Mutating a minibinder against ATP synthase subunit delta

The target is the delta subunit of ATP synthase from Oscillospiraceae, or possibly one domain of it. The binding site is largely helical, with nonpolar side chains set among charged ones.

Target sequence: MEGIVAQRYAASLFEVGVEQNCLDSFLEEMTALNEVFTQNEELVKLLHTPTVSKEEKLELVENIFGGKVSQYVLNFLKIMTEKGRMDQIFGVYNQFKLLYNKEKNIQEITAVTAIPLQGPLFDKLKEKLEQVTGKQVILTNQVDPSILGGVIIRMQDDQVDASVKTRLEDLKQHISAIIA

Starting binder, 70 residues: DDSEEEIRERIKNDNSREVNPGGLAALKKLIKAIVKALKKSSSSGMSLKALIALIKALAKAYSKRKSSSQ

Predicted complex (target, then binder):
Amino acid sequence: MEGIVAQRYAASLFEVGVEQNCLDSFLEEMTALNEVFTQNEELVKLLHTPTVSKEEKLELVENIFGGKVSQYVLNFLKIMTEKGRMDQIFGVYNQFKLLYNKEKNIQEITAVTAIPLQGPLFDKLKEKLEQVTGKQVILTNQVDPSILGGVIIRMQDDQVDASVKTRLEDLKQHISAIIA
Amino acid sequence: DDSEEEIRERIKNDNSREVNPGGLAALKKLIKAIVKALKKSSSSGMSLKALIALIKALAKAYSKRKSSSQ
């Protein structure tokens, strides 16, 4: 659960993406930025530190990201830098992705199994999850040998009603019987 | 403090829709060079002003290496 600042910035970028029909490119760029910042947190610290002036931070953002991301995303980074919100960049990405998935009717689901799901079984599970949820499913398989067997279905489901949860439990039992 | 309307208008200010297909790959390479410089500056005691100048120089050098396919 992200704080109100991250939600506000993500919603703002999302609405621009809707208006300008740029949601897909924004997600691509924000995903790349999140990866970069996650692997290189010293850069986030530099853009957030009070010992570097606001003007210098904005110049760094222009020099680093200019011409490499869209002008929309560049402007967004400059706003966050100017307002001293760069420490919120990870939360902004998480909130933007949630808004994107909701808009595109996408559900991200992780299937935890003791052994890797074979390709055909992976495809069947994905198809059944799409039928049960009514959404496009992005399925990831995590292997955890310590589980006794069967399948654990993990999803963010704040918007999944009780009838879908019941059908997911039935599906879980069917899939566990097949792969166990 | 920060209103969504203000943020949206500023995002759209002076906008361009150009998408550089190789830009994200170039960004990742530039970031690796910058992080290397940041790590060296921590161990060497480089002044903050010198560090900022180095980062600007790296960014400029990577801008001159634009792909010919663009």

Binder helix 1 lies against target Y9, V16 and F76, helix 2 against V36 and K68, and helix 3 against V52 and L60. Each mutant is built on, and compared with, the best design so far. All structures and effects are computed rather than measured.

D1N+E4A+G23A is predicted to be binding-neutral. Binder position 1 gives up its salt bridge with target R8, while A4 still rests against that arginine and A23 draws closer to target K68. The salt bridge may be dispensable, or its loss offset. The starting design is kept.

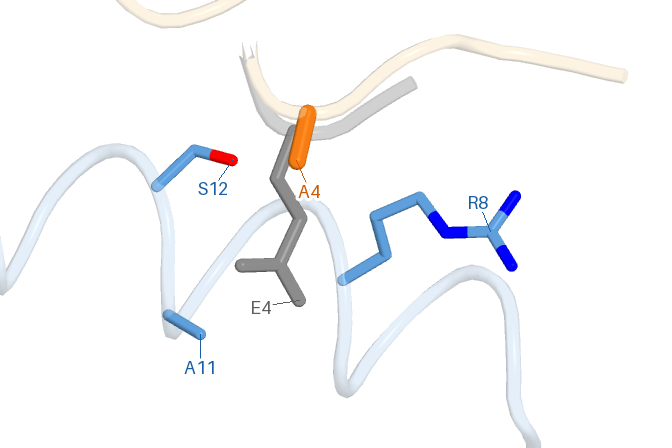
E4A near target R8, A11 and S12, with the old side chain gray, the new one orange and target residues blue. The close-ups each come from a single predicted structure, whose polar contacts are dashed; only those that persist from model to model count as bonds in the text.

Binding-wise, the D2E+I7L+I31Y+A59L variant is predicted to be severely impaired, and it cannot be placed reliably on the target. In the starting design, binder D2 forms salt bridges with target K83 and R85, I7 meets Y9, I31 meets V36 and N40, and A59 meets N63. Three of the replacements are larger, so crowding is plausible, but no mutation can be singled out.

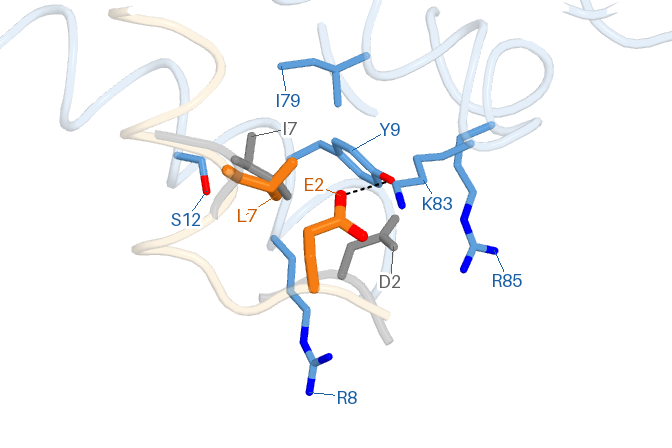
D2E and I7L beside target R8, Y9, K83 and R85.

Under R8M+I34L+L38S+I52F, predicted binding is far worse. The mutations disturb every helix: binder R8 lies along target S12, E15 and V16, I34 touches I64, L38 touches E42, and I52 touches V52 and L60. M8 removes a positive charge near a target glutamate, but with the mutant's position uncertain, the cause remains open.

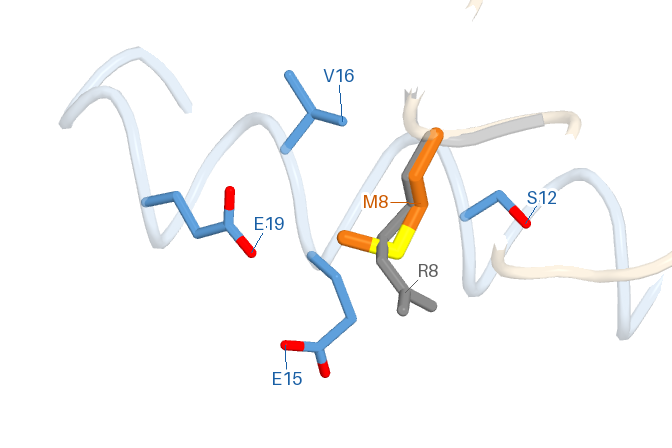
R8M with target S12, E15, V16 and E19.

For this binder, K12F+L30Q is expected to hinder binding, and no dependable complex emerges. Binder K12 lays its chain against target V16 and pairs its charge with E19, a pairing phenylalanine cannot make. Q30 puts a polar amide where leucine meets target I64 and K68. Either mismatch could be responsible.

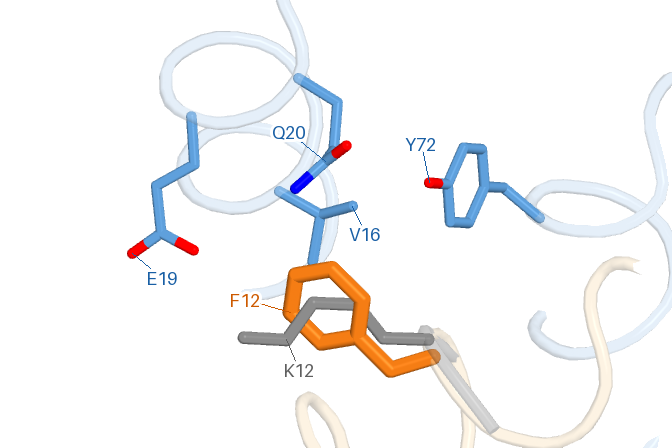
K12F near target V16, E19 and Y72.

Judged against the best design so far, the I7K+I11S variant's predicted hold on the target is much looser. Binder I7 rests on target Y9 and S12, and I11 nestles among L13, V16, Y72 and F76. The mutant has no trustworthy placement, but a charged lysine and a small polar serine would presumably strip away much of this hydrophobic contact.

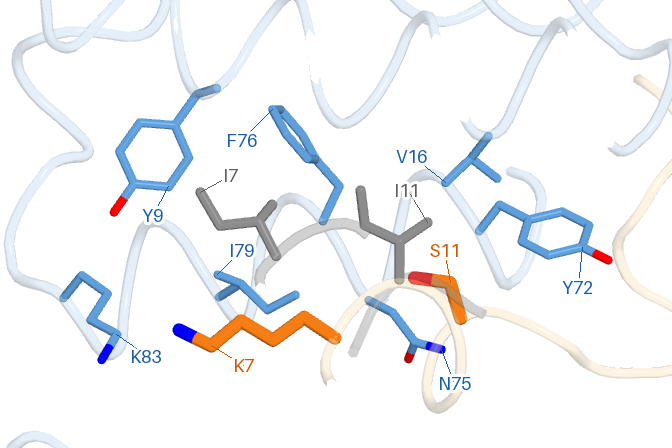
I11S and I7K among target Y9, V16, Y72, F76 and I79.

D1E+D14P+G23F+L38M may render the binder far less potent at binding, according to the prediction. Binder D1 pairs with target R8 and L38 touches E42, while D14 and G23 only graze Q71 and K68. Proline could constrain the loop and phenylalanine could crowd the target, though the mutant's arrangement is too uncertain to tell.

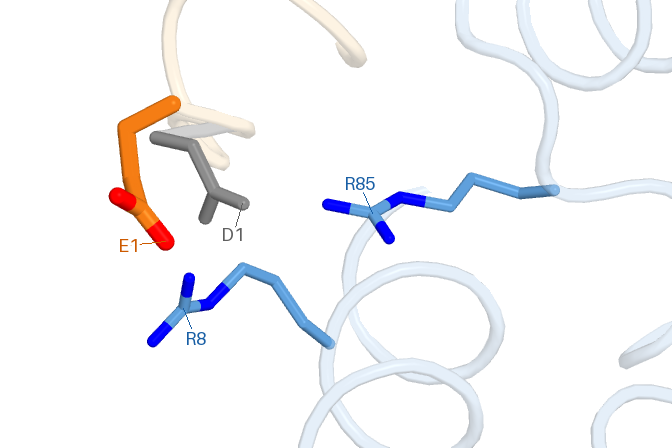
D1E beside target R8 and R85.

E4S+I7L is modelled as binding-neutral. Binder L7 keeps the contacts with target Y9 and S12 and also reaches I79, whereas S4 only brushes R8 and S12. Nearby, binder D2 loses its links to target Y9 and R85. Leucine appears acceptable at position 7, so it probably does not explain the earlier four-mutation loss by itself. The starting design stays.

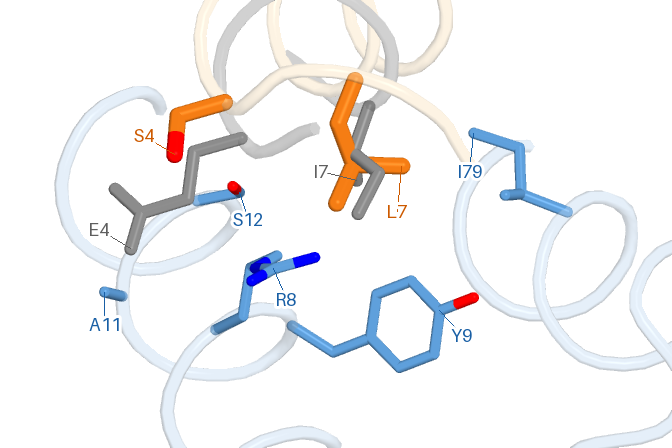
I7L and E4S with target R8, Y9, S12 and I79.

Binding-wise, the I7T+G23R+L27I+K28L variant is computed to be heavily impaired, with no well-defined complex. Binder T7 offers target Y9 less nonpolar surface, R23 brings a like charge toward K68, and L28 cannot keep the salt bridge with E35. Binder I27 also reshapes a side chain that fits against target I64, F65 and K68. Any of these could contribute.

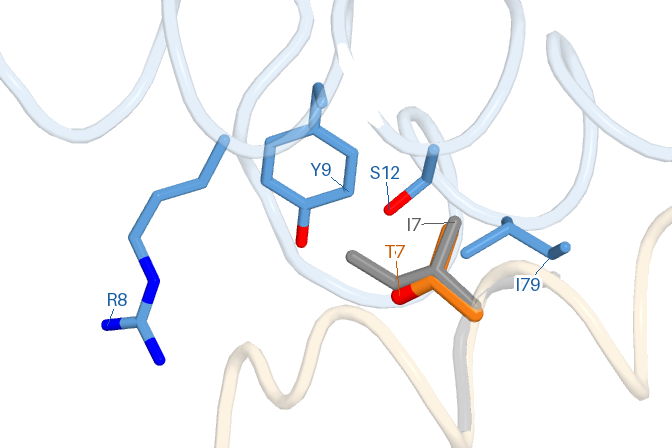
I7T near target R8, Y9, S12 and I79.

Under I55N+K56I, modelled binding is worse, and the binder's position becomes uncertain. Binder I55 covers target L60 and I64, while K56 forms a salt bridge with E59. The mutant reverses that pattern, offering a polar group to the nonpolar pair and a hydrocarbon to the acid, which probably accounts for the loss.

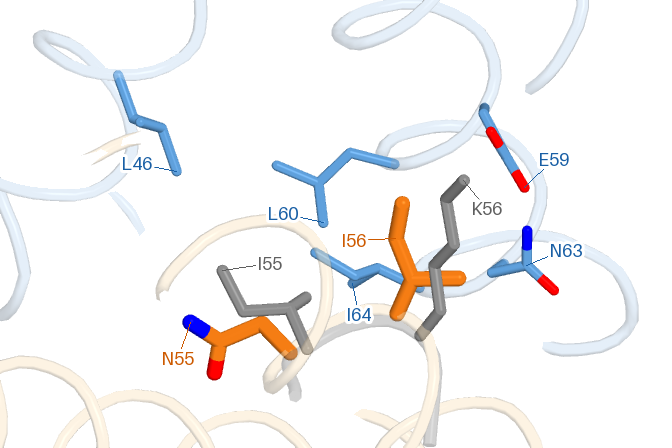
K56I and I55N facing target E59, L60 and I64.

For this binder, R17Y+L24F+A26V+K56R is predicted to be binding-neutral. Binder Y17 finds target Q71, and F24 trades E28 for L33 and V69 while staying on E29 and A32. Binder V26 still only skims target K68, and R56 preserves the salt bridge with E59, suggesting that either basic residue serves there. The added contacts bring no net benefit, and the mutations are not kept.

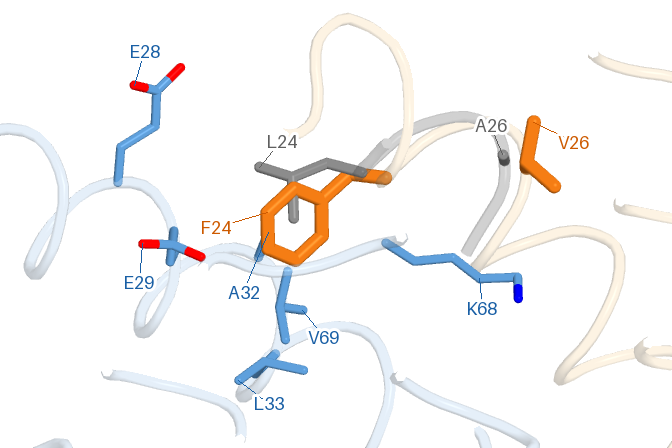
L24F and A26V near target E29, A32, L33, K68 and V69.

Judged against the best design so far, the R10F+D14R variant's computed hold is neither firmer nor looser. Binder R10 pairs with target E82 but also sits near the like charge of K83. F10 gives up both interactions and lies against target N75, K78 and I79, so the effects may cancel. Binder R14 makes no lasting contact. The starting design is retained.

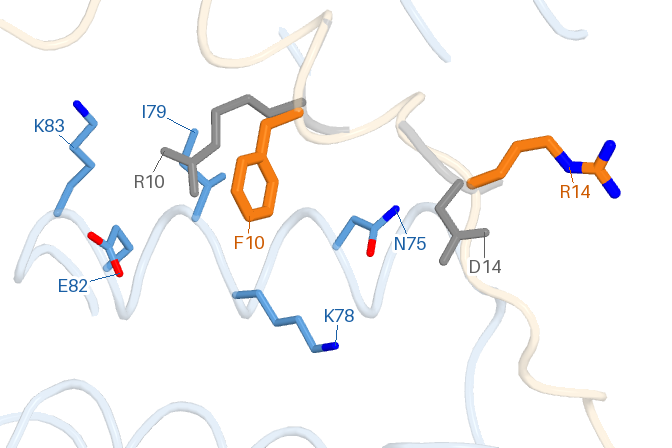
R10F and D14R with target N75, K78, I79, E82 and K83.

L27V+I31W may make the binder less potent, as its predicted binding falls and its placement is unreliable. The shorter binder V27 may fail to reach target I64, F65 and K68 as leucine does, while bulky W31 may not fit beside V36 and N40. The two effects cannot be separated.

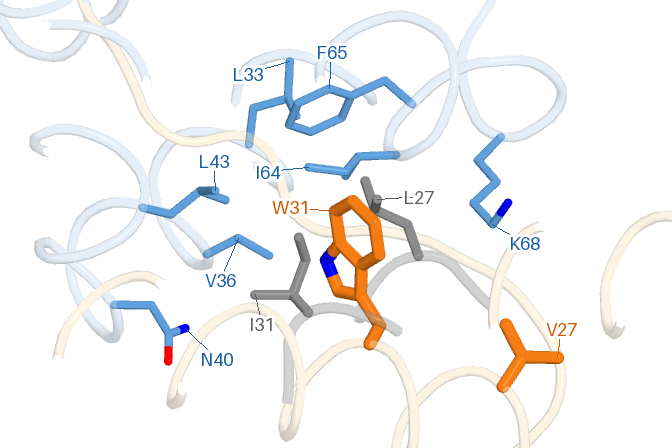
I31W and L27V, overlaid on the earlier design's pose, with target V36, N40, I64, F65 and K68.

V19A+V35K+S63N is a predicted gain for binding. Binder A19 settles against target V69 and S70, where valine has no steady contact, perhaps because a smaller side chain lets the loop approach. Binder N63 turns a glancing contact with target K68 into a hydrogen bond, while K35 loosens the contact with N40. Elsewhere, binder K56 gains a salt bridge with target E56. The three mutations are carried forward together in the new best design so far.

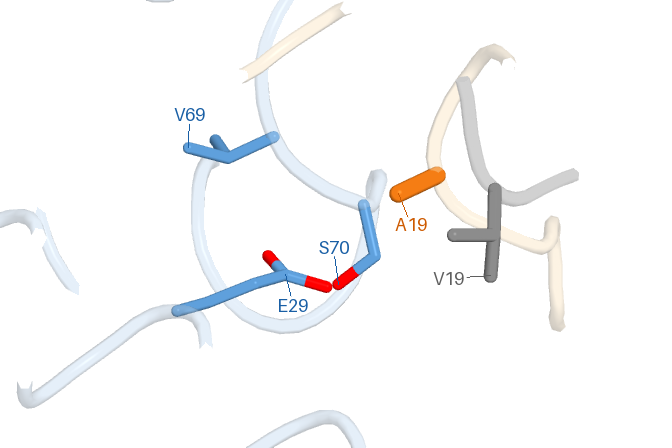
V19A beside target E29, V69 and S70.

Binding-wise, the I31M+L48P variant is predicted to be improved. In the preceding design, binder I31 rests on target V36; M31 also reaches N40 and L43, and a hydrogen bond involving backbone forms with N40. A flexible, unbranched chain may suit this spot better than the tyrosine or tryptophan tried earlier, although none is tested alone. Binder P48 touches target V52 more lightly than leucine does, but neighboring L51 now meets L46. Both mutations are kept.

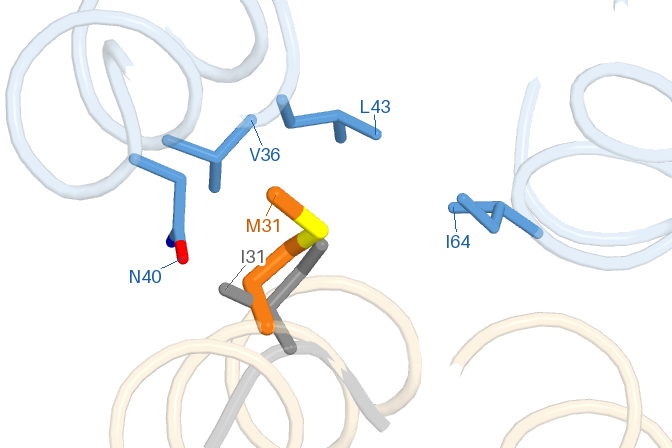
I31M among target V36, N40, L43 and I64.

Under L24E+L51W+K56Y+K60D, expected binding is much worse, and the complex is poorly defined. Binder E24 places an acid where leucine lies against target E28, E29 and A32, and Y56 forfeits the salt bridge with E59. Binder W51 adds bulk at target L46, and D60 reverses the charge beside N63. A poorer match to the target's acids is a plausible but unisolated cause.

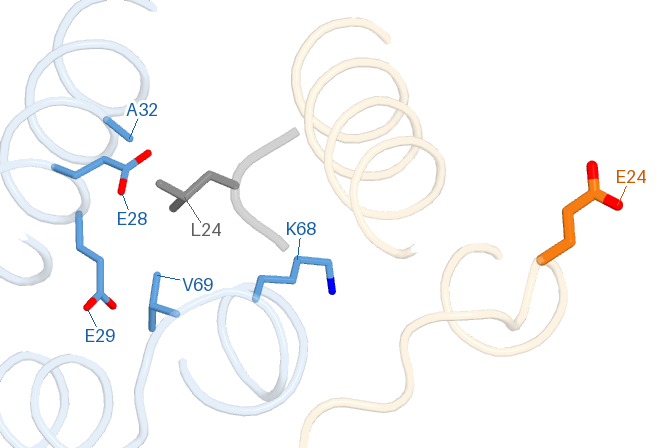
L24E, overlaid on the earlier design's pose, near target E28, E29 and A32.

For this binder, R10D+R17Q is computed to be binding-neutral. Binder D10 still touches target I79, losing both the salt bridge with E82 and the repulsion from K83. Binder Q17 gives up the salt bridge with target E62 that arginine has acquired in this background. Neither pairing seems essential, though shifted contacts along helix 2 may compensate. The best design so far is unchanged.

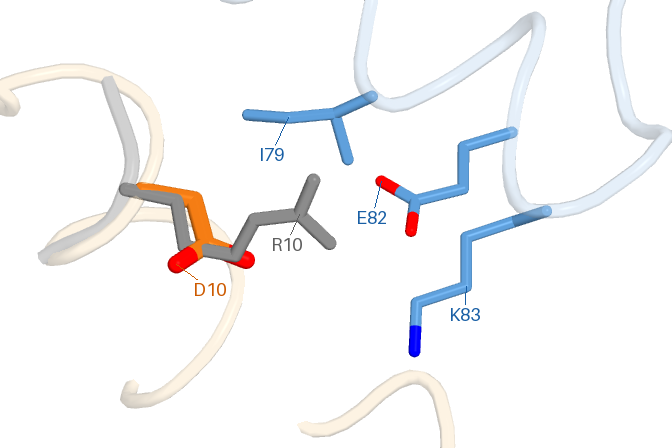
R10D with target I79, E82 and K83.

Judged against the best design so far, the D2P+R17P+K28F+I52Y variant's predicted hold is firmer. Binder Y52 keeps isoleucine's contacts with target L46, V52 and L60, reaches E56 and hydrogen-bonds to E59. Binder F28 exchanges a salt bridge with target E35 for a broad contact across A32, E35 and V36, and P17 likewise trades its charge pairing for contact with E62 and L74. Binder P2 lies against target K83, while D1 takes over the bonds to Y9 and R85. Broader nonpolar contact may underlie the gain, and all four mutations are carried forward.

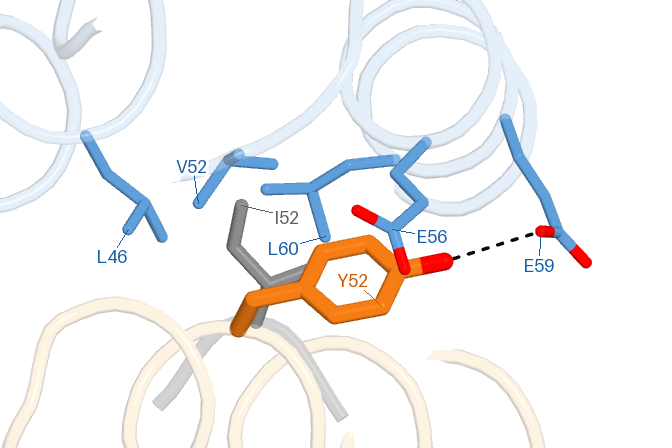
I52Y against target L46, V52, E56, E59 and L60.

D14E+S16A+E18R+Y52M may leave the binder less potent, by the computed comparison. Binder S16 hydrogen-bonds to target Q71, N75 and K78, whereas A16 merely grazes Q71. Binder E14 loses the backbone hydrogen bond with target N75, and R18 loses contact with Q71. Binder M52 still covers target L46, V52 and L60 but has no hydroxyl for E59. The lost polar contacts probably matter together, and the mutations are discarded.

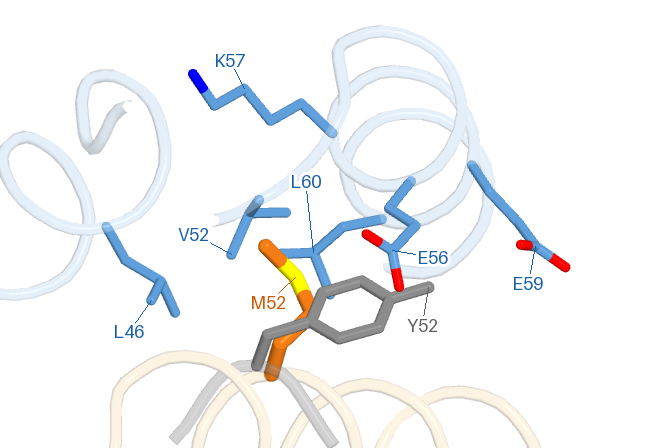
Y52M with target L46, V52, K57, E59 and L60.

The best design overall is therefore D2P+R17P+V19A+K28F+I31M+V35K+L48P+I52Y+S63N, which is predicted to bind far better than the start and has a confidently modelled interface.

Final binder: DPSEEEIRERIKNDNSPEANPGGLAALFKLMKAIKKALKKSSSSGMSPKALYALIKALAKAYNKRKSSSQ

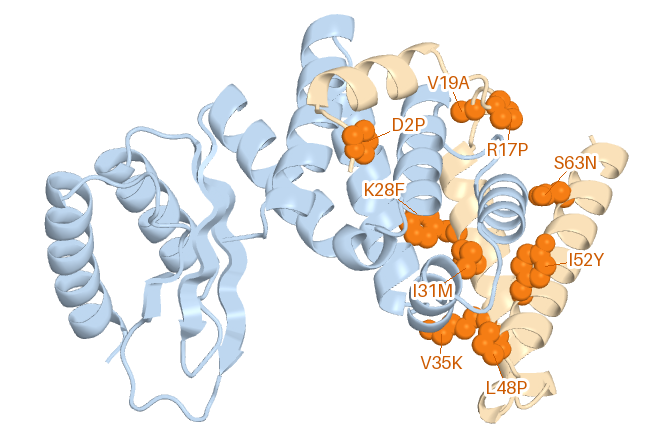
The whole final complex, with the target pale blue, the binder pale orange and side chains that differ from the start as orange spheres.

The predictions favor nonpolar cover from all three binder helices, although mutations made in groups leave each position's share an inference. On helix 1, isoleucine or leucine at 7 and isoleucine at 11 suit the target patch formed by Y9, L13, V16, Y72 and F76. On helix 2, the favored set is leucine at 27 and 30 against target I64, F65 and K68, with phenylalanine at 28 and methionine at 31 around V36. On helix 3, it is tyrosine at 52 and isoleucine at 55 over target V52, L60 and I64.

Around these patches, the predictions favor lysine at binder position 12 for target E19, lysine or arginine at 56 for E59, and asparagine at 63 for K68. The binder loop does best with D14 and S16 bonded to target N75, followed by proline at 17 and alanine at 19. Binder positions 4 and 10 appear tolerant. The changes to avoid are those that accompany predicted losses: polar residues at 7, 11, 30 or 55, large rings at 23 or 31, an acid at 24, and removal of the positive charge at 12 or 56.